The surface treated here belongs to tartrate dehydratase from Bacillales, and it poses a problem of mixed chemistry. Most of it is helical and rich in acidic side chains, with a few basic ones close by. Beside these lie two aromatic rings and some aliphatic side chains, and a short loop borders the patch. A binder has to answer negative charge without wasting its greasy contacts, and it has to do both at once. The binder is an antibody Fv, with a heavy chain (H:) and a light chain (L:). All effects on binding described below are computed predictions, as are the structures; none has been measured.

Target sequence: MVFNTNTSEKYLPRNKYDFSRVNHLKSMNRSELSFLLPGLMEWIQDMNWPIATEVAELLLTFPNEIVPLVKDVLDTNDDVWKYWCLECLVKRFPVEFQMQLKDDLVRLVENPTTGEKLEELDQIARETLLFL

Starting binder, the first parent sequence: VH: QVQLTESGPGLVAPSQSLSITCTVSGFSLDIYRVHWVRQPPGKGLEWLVVIYSDGSADYNSALKSRLSISKDNSKSQVFLKMNSLQTDDTAMYYCARLRSLDYWGQGTTLTVSS VL: DIELTQSPATLSVTPGDSVSLSCRASQSVGLKLHWYQQKSHESPRLLIKYVSLLESGIPSRFSGSGSGTDFTLSINSVETEDFGMYFCQQSASYPFTFGGGTKLEIK

This is the structural model for those sequences.
């Protein structure tokens, strides 16, 4: 199936209150939903958004597929988004998927940016590494 | 359970130095940073300093020349020192965890009086 | 330093009233704004982190909103245990700063 922008617009939430679309996503099969995961990651940038918790729960059912998406978030300058990815997703992954992020967590401990340090990403990373 | 407990001298004369200790339990100083915050009687809160897991620190620039912070991870203790005390340093001194300051100690009162 | 200005300084209300407390920052703090309650002779207690996320054990009658420079703590149907001081705090840059507080008192 060819993925395109119109497919994403049909299924992704349109605003922070769009529980209707989030509920529809829960009923989709895994192969369809996997193409939407990058777009869904954007809805946990702010856990104050009403749908954000439900989107995070949905993302957690795809730990293997979202590991590379978390790595992509860690490459941005959005330290609050990084915080929510670590706090709401990575800490709750099965250990085997946390291990896939080990080098990224070590970097956060050993060489955080000023913003990452202010956002306590080094501390979350240390806490996660303790049990690996 | 997470707990922080401050202890200090209570009463100190002006121009002397303060030394107060925060003893923590339920979490490791190898992982968690600790902040110091003070509150003069009947007034608001002033952030003083944070000590990170690696022992480095960031200070409130207004007080940096008079403050130093250290810790002993094996004893679960954080030490705050303040030099050249004046009467307006009279306050309740708290230690607290995390930047959102989710756990606070009960505080220790410092009175600076001759 | 980022200055946080809280208003009003005092709110006198009857239990059952709904109230809103304001916190304004001198520059944007994004979402890095937190709310504390402090009752007489007690340590501050975290109520809300990151503007609107309730801390565990905090009643749902508390809520927060805002972004950037303007923030609000709301209490829907004040209960007698809610009287005390309320502080906002920013974690966007050092030094961390607190608002001057709003005293919520019984009318």
């Amino acid at each position: 199936m060819v993925f395109n922008t119109n497919t994403s617009e049909k299924y992704l939430p349109r605003n922070k209150y769009d529980f209707s679309r989030v509920n529809h996503l829960k009923s989709m099969n895994r192969s369809e939903l996997s193409f939407l995961l990058p777009g869904l990651m954007e809805w946990i940038q702010d856990m104050n958004w009403p749908i954000a918790t439900e989107v995070a729960e949905l993302l957690l059912t795809f730990p293997n597929e979202i590991v590379p998406l978390v790595k992509d978030v860690l490459d941005t300058n959005d330290d609050v988004w990084k915080y929510w990815c670590l706090e709401c997703l990575v800490k709750r992954f099965p250990v085997e998927f946390q291990m896939q992020l080990k080098d990224d967590l070590v970097r956060l401990v050993e060489n955080p940016t000023t913003g990452e340090k202010l956002e306590e990403l080094d501390q979350i990373a240390r806490e996660t590494l303790l049990f690996l | 359970q997470v707990q922080l407990t401050e202890s200090g001298p209570g009463l100190v004369a002006p121009s002397q130095s303060l030394s107060i200790t925060c003893t923590v339990s339920g979490f490791s100083l190898d992982i968690y940073r600790v902040h110091w915050v003070r509150q003069p009687p009947g007034k608001g809160l002033e952030w003083l300093v944070v000590i990170y897991s690696d022992g480095s620190a960031d200070y409130n620039s207004a007080l940096k020349s008079r403050l130093s912070i250290s810790k002993d991870n094996s004893k679960s203790q954080v030490f705050l020192k303040m030099n050249s005390l004046q009467t307006d340093d009279t306050a309740m001194y708290y230690c607290a965890r995390l930047r959102s300051l989710d756990y606070w100690g009960q505080g220790t009162t410092l009175t600076v009086s001759s | 330093d980022i200055e946080l200005t809280q208003s009003p300084a005092t709110l006198s209300v009857t239990p059952g009233d709904s109230v809103s407390l304001s916190c304004r920052a001198s520059q944007s703090v994004g979402l890095k704004l937190h709310w504390y309650q402090q009752k007489s002779h007690e340590s501050p207690r975290l109520l809300i982190k990151y503007v609107s996320l309730l801390e565990s054990g905090i009643p749902s009658r508390f809520s927060g909103s805002g972004s950037g420079t303007d923030f609000t703590l709301s209490i829907n149907s004040v209960e007698t245990e809610d009287f005390g001081m309320y502080f906002c705090q920013q974690s966007a840059s050092y030094p961390f700063t607190f608002g001057g507080g709003t005293k919520l008192e019984i009318k």

Residues are numbered sequentially along each chain shown, not by an antibody scheme. Residues without a prefix belong to the target.

Does a variant with two light-chain mutations, K to L at position L:32 and F to M at position L:96, favour or disfavour binding to the target?

It is predicted to disfavour binding, by a large margin, so the parent sequence stays. In the parent, L:K32 in CDR-L1 packs against E119 and forms a salt bridge with it, while L:F96 in CDR-L3 only grazes L118. Leucine carries no charge and cannot replace that salt bridge, which probably contributes to the loss. The model does not place either new side chain reliably, and the two mutations were not separated.

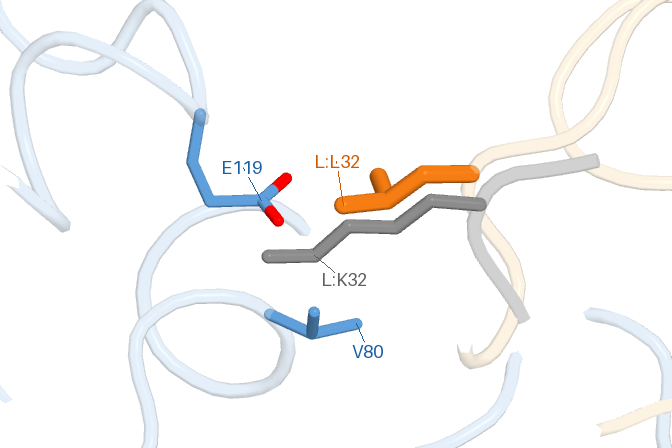
K to L at position L:32, shown with target residues V80 and E119; the old side chain is gray, the new one orange and the target's residues blue. Only one of the repeated predictions is pictured each time, with dashes for its possible hydrogen bonds; the discussion ignores those that don't recur across predictions.

Does Y to W at position H:52 render the binder less effective at binding the target?

Yes, much less effective, according to the prediction, and the parent sequence is kept. H:Y52 sits in CDR-H2 and packs on K117. Tryptophan is also aromatic, so losing aromaticity cannot be the explanation; its larger size may be what this spot does not accept. With no trustworthy placement for the new ring, that remains a guess.

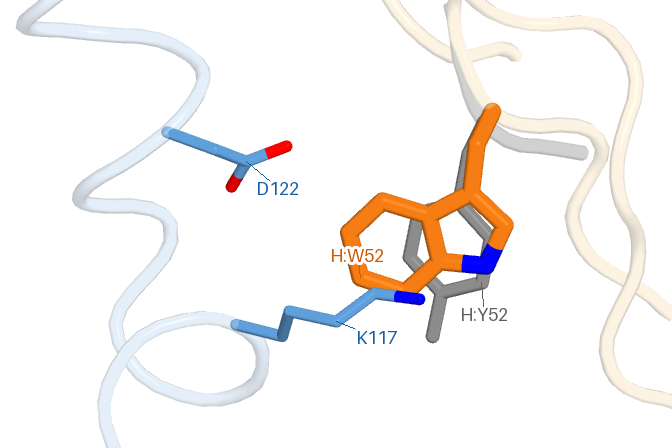
Y to W at position H:52, with target residues K117 and D122.

Is the variant combining Y to H at position H:32 with S to E at position H:53 expected to keep, gain or lose binding?

It is likely to lose binding, and the predicted loss is large; the parent sequence remains. H:Y32, in CDR-H1, packs on Q123 and hydrogen-bonds to E127. H:S53, in CDR-H2, packs on R126 and hydrogen-bonds to it. An acidic residue facing R126 looks sensible on charge alone, yet the pair fails, and neither new side chain is modelled with confidence. The contacts therefore give no reason, and the blame cannot be divided.

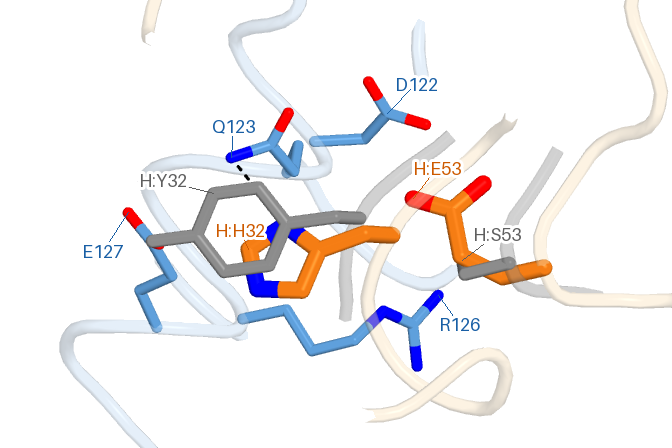
Y to H at position H:32 and S to E at position H:53, with target residues D122, Q123, R126 and E127.

Would a variant with Y to F at position H:32 and Y to K at position L:50 be preferred over the parent sequence for engaging the target?

No, the parent is predicted to bind better, by a plain margin, and it is retained. H:F32 still packs on Q123 and now on E127, but it has no hydroxyl and loses the hydrogen bond to E127. In CDR-L2, L:K50 keeps its backbone hydrogen bond to N48 and its packing on Y83 and W84, and it exchanges a hydrogen bond to E119 for a salt bridge. One plausible cost is the missing hydroxyl at H:32; another is the missing aromatic ring at L:50. The new salt bridge does not rescue the pair.

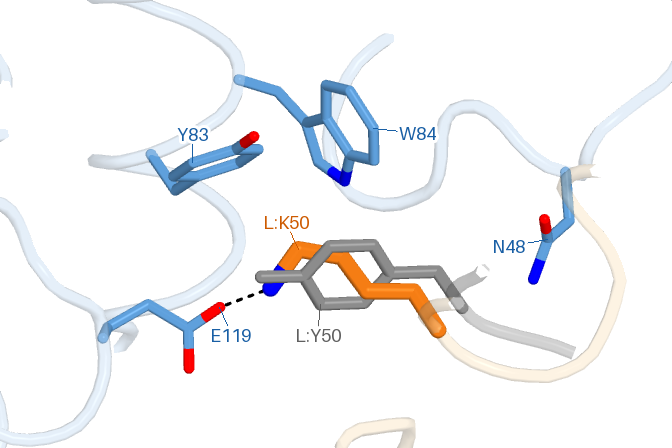
Y to K at position L:50, with target residues N48, Y83, W84 and E119.

With L to P at position L:53, does the binder become less sticky toward the target?

No, it is predicted to be about equally sticky, so the mutation is not carried forward. L:L53 lies in CDR-L2 and packs on M47, N48 and W84; proline packs on the same three. Both side chains are nonpolar, which may be enough here. H:S100 gains a hydrogen bond to E120, and L:K49 gains packing and a hydrogen bond at Y83, but these extras bring no clear predicted benefit.

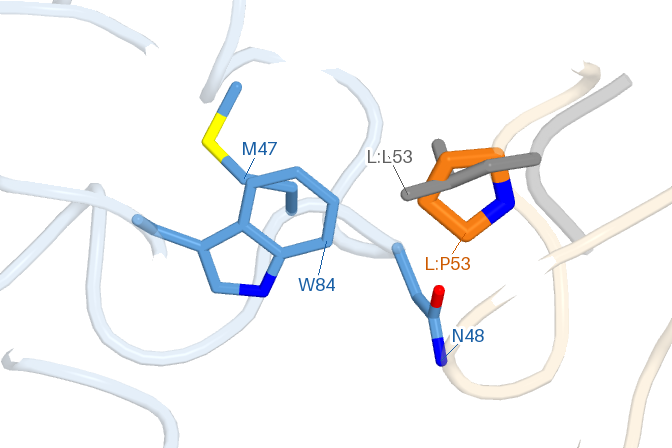
L to P at position L:53, with target residues M47, N48 and W84.

Is the combination of D to E at position H:30 and R to S at position H:99 tolerated without loss of affinity?

No, much affinity is predicted to be lost, and the parent sequence stands. H:D30, in CDR-H1, hardly meets R126. H:R99, in CDR-H3, forms salt bridges with E119 and E120 and packs on E120. Serine is short and uncharged, so it cannot answer that acidic pair, a likely part of the loss. The mutations were made together, however, and the model is unsure where either new side chain goes.

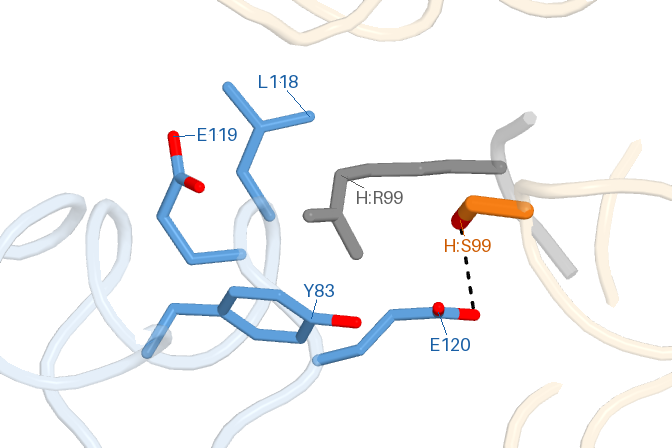
R to S at position H:99, with target residues Y83, L118, E119 and E120.

Does the pairing of L to Y at position H:98 with L to V at position L:31 favour or disfavour binding?

It is predicted to disfavour binding strongly, leaving the parent sequence in place. H:L98, in CDR-H3, packs on E120, and L:L31, in CDR-L1, packs on D46. Tyrosine is bulkier and more polar than leucine, whereas valine is only a little smaller, so the change at H:98 is the more drastic. That is a suspicion, since neither new residue has a dependable modelled position and the pair was not split.

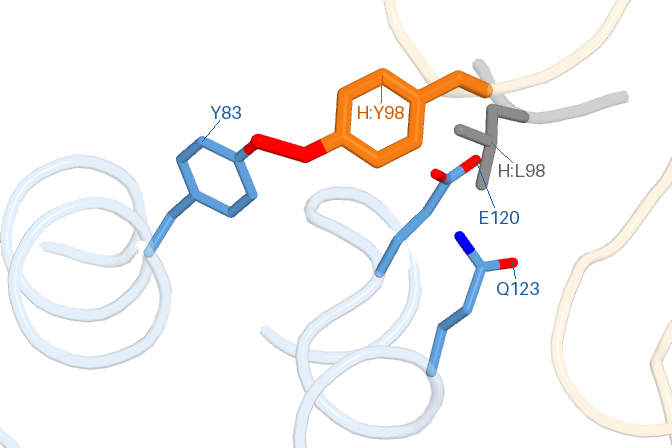
L to Y at position H:98, with target residues Y83, E120 and Q123.

Does S to T at position H:100 render the binder less effective at binding the target?

No, it is predicted to be more effective, and H:T100 joins the parent sequence. This CDR-H3 residue has no steady contact with the target before or after the mutation, so any benefit must be indirect. Elsewhere, H:R33 gains a salt bridge with E120 and H:L98 gains packing on Q123, while H:I31 gives up its packing on L130. Threonine is slightly larger than serine and may shift its neighbours, but the contacts do not establish this.

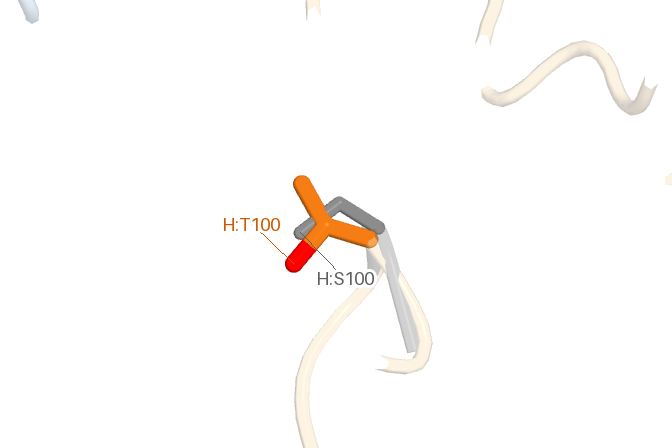
S to T at position H:100, where no target residue is close enough to be drawn.

Is the variant with I to N at position H:31 expected to keep, gain or lose binding?

It is likely to lose binding, with a large predicted drop, and the parent with H:T100 is kept. H:I31, in CDR-H1, packs on E127 in this parent. Asparagine replaces an aliphatic side chain with a polar one, so lost nonpolar packing is a reasonable suspect. The model offers no firm placement for asparagine to confirm it.

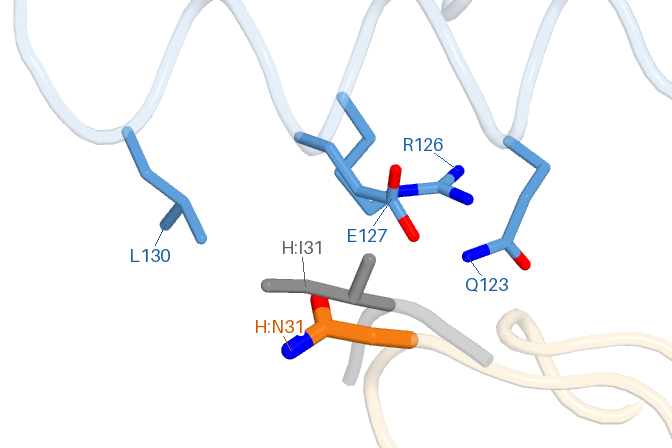
I to N at position H:31, with target residues Q123, R126, E127 and L130.

Would a variant carrying R to K at position H:99 and L to I at position L:53 be preferred over the parent sequence?

No; neither is predicted to bind clearly better, and the parent sequence is unchanged. H:K99 reproduces the arginine's contacts: salt bridges with E119 and E120, packing on both, a side-chain hydrogen bond to the backbone of E119, and a hydrogen bond from its own backbone to E120. L:I53 keeps the packing on M47 and W84. Positive charge is preserved at one position and nonpolar character at the other, which fits the even result.

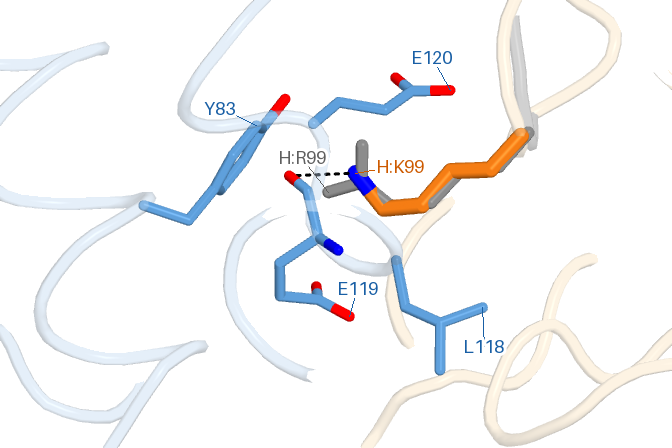
R to K at position H:99, with target residues Y83, L118, E119 and E120.

With R to N at position H:33 and R to K at position H:99, does the binder become less sticky toward the target?

No, it is predicted to become stickier, and both mutations enter the parent sequence. H:R33, in CDR-H1, had salt bridges with E120 and D122 and a side-chain hydrogen bond to the backbone of K117. H:N33 keeps only packing on E120 and a hydrogen bond to it. H:K99 retains its salt bridge with E119 but not the one with E120. H:H35 gains a hydrogen bond to E120, while H:L98 loses packing on E120 and L:L53 loses packing on M47. Fewer charged contacts accompany a better prediction, so the contact list does not explain the gain, nor can it be assigned to one mutation.

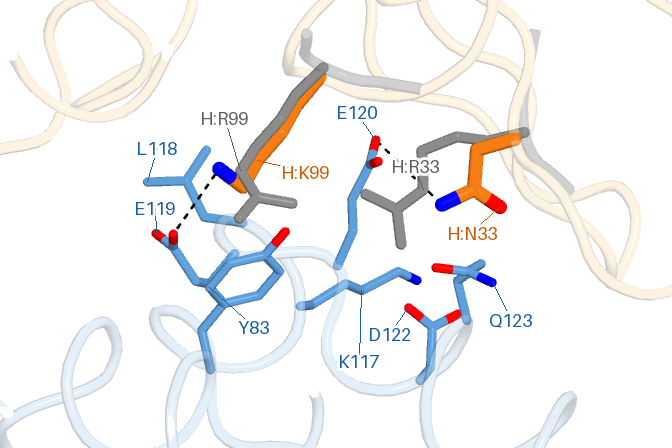
R to N at position H:33 and R to K at position H:99, with target residues Y83, K117, L118, E119, E120, D122 and Q123.

Is the pair L to M at position H:98 and Y to Q at position L:50 tolerated without loss of affinity?

No, a plain loss of affinity is predicted, and the parent sequence stays. H:M98 still packs on Q123, as leucine did. L:Q50 keeps a hydrogen bond to E119 and gains a backbone one to N48, but of the packing on V80, Y83, W84 and E119, only that on W84 survives. Glutamine has no aromatic ring to cover this surface, a likely contributor, although the pair was tested only together.

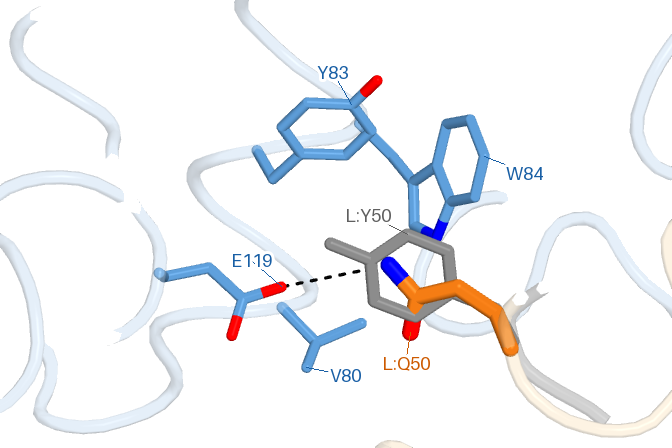
Y to Q at position L:50, with target residues V80, Y83, W84 and E119.

Does the variant with S to G at position H:53 and L to T at position L:31 favour or disfavour binding?

It is predicted to favour binding, and both mutations are carried forward. H:G53 has no side chain to hydrogen-bond to R126 and now scarcely meets it. L:T31 replaces packing on D46 with slight touches to D46, N48 and V80. L:L53 regains packing on M47, while L:Y50 loses its packing on E119. Threonine may suit the polar residues near L:31 better than leucine does, but the gain belongs to the pair and the contacts only partly account for it.

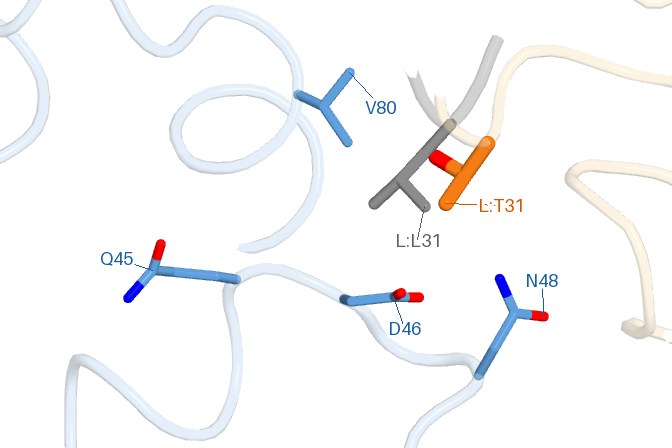
L to T at position L:31, with target residues Q45, D46, N48 and V80.

Does N to Y at position H:33 render the binder less effective at binding the target?

Yes, far less effective, by prediction, so H:N33 remains in the parent sequence. Asparagine packs on E120 and hydrogen-bonds to it. Tyrosine packs on E120, D122 and Q123 and hydrogen-bonds to D122 instead. That is more contact, not less, so the contacts do not explain the fall; the much larger side chain may carry a cost they do not show.

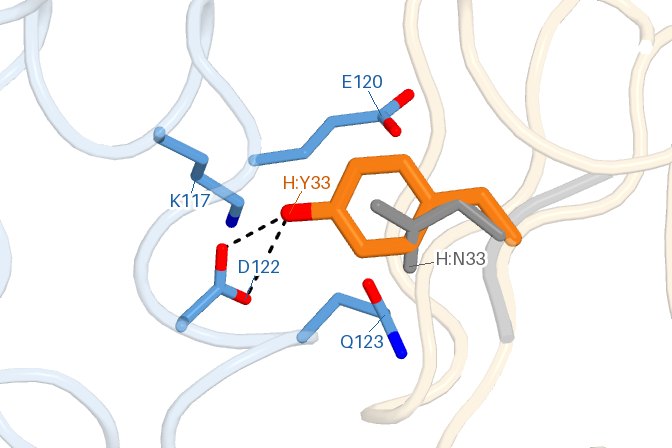
N to Y at position H:33, with target residues K117, E120, D122 and Q123.

Is the variant with L to I at position H:98 expected to keep, gain or lose binding?

It is likely to keep binding at about the same level, and the parent sequence is not replaced. H:L98 packs on Q123; isoleucine only brushes E120 and Q123. H:K99 gains a side-chain hydrogen bond to the backbone of E119, and L:L53 gains packing on N48. Leucine and isoleucine are similar in size and equally nonpolar, which fits the small difference.

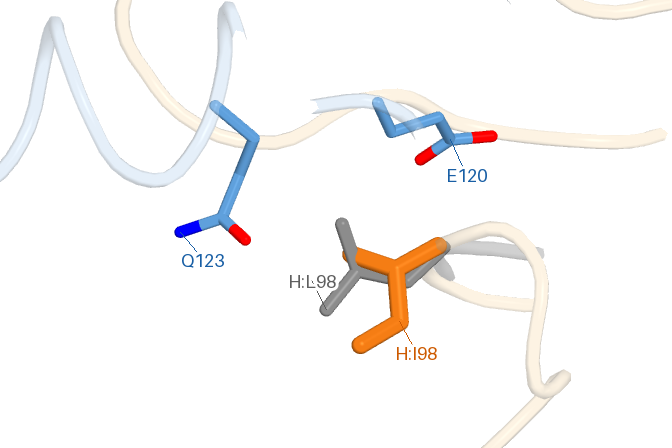
L to I at position H:98, with target residues E120 and Q123.

The overall best is therefore the parent sequence that already carried H:N33, H:G53, H:K99, H:T100 and L:T31. It is predicted to bind far better than the starting binder, with a confidently modelled interface.

Final binder: VH: QVQLTESGPGLVAPSQSLSITCTVSGFSLDIYNVHWVRQPPGKGLEWLVVIYGDGSADYNSALKSRLSISKDNSKSQVFLKMNSLQTDDTAMYYCARLKTLDYWGQGTTLTVSS VL: DIELTQSPATLSVTPGDSVSLSCRASQSVGTKLHWYQQKSHESPRLLIKYVSLLESGIPSRFSGSGSGTDFTLSINSVETEDFGMYFCQQSASYPFTFGGGTKLEIK

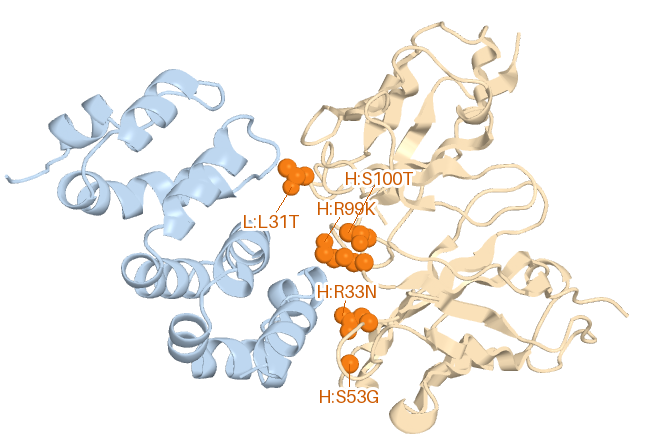
The whole final complex, with the target pale blue, the binder pale orange and the side chains that differ from the start shown as orange spheres.

What does this target want from a binder? The predictions favor positive charge facing the acidic helix. At H:99, lysine serves at least as well as arginine beside E119 and E120, while serine appears in a failed pair. L:K32 supplies a second salt bridge to E119, and its replacement by leucine also belongs to a failed pair. More charge is not always better, though: the best design has asparagine at H:33, where tyrosine is strongly disfavoured.

Aromatic residues carry much of the rest. Tyrosine at H:52 meets K117, and tryptophan is a poor substitute. Tyrosine at L:50 covers Y83 and W84 while reaching E119; lysine and glutamine there both belong to weaker pairs. Tyrosine at H:32 joins Q123 and E127, and the pairs that replace it do worse.

Nonpolar side chains suit H:31, where asparagine is costly, and L:53, where proline matches leucine and isoleucine appears in an even pair. At H:98, leucine and isoleucine are nearly interchangeable, while tyrosine is suspect. Small residues are acceptable at H:53 and L:31, since glycine and threonine improve the prediction together. Threonine at H:100 helps without touching the target, a reminder that counting contacts alone can mislead.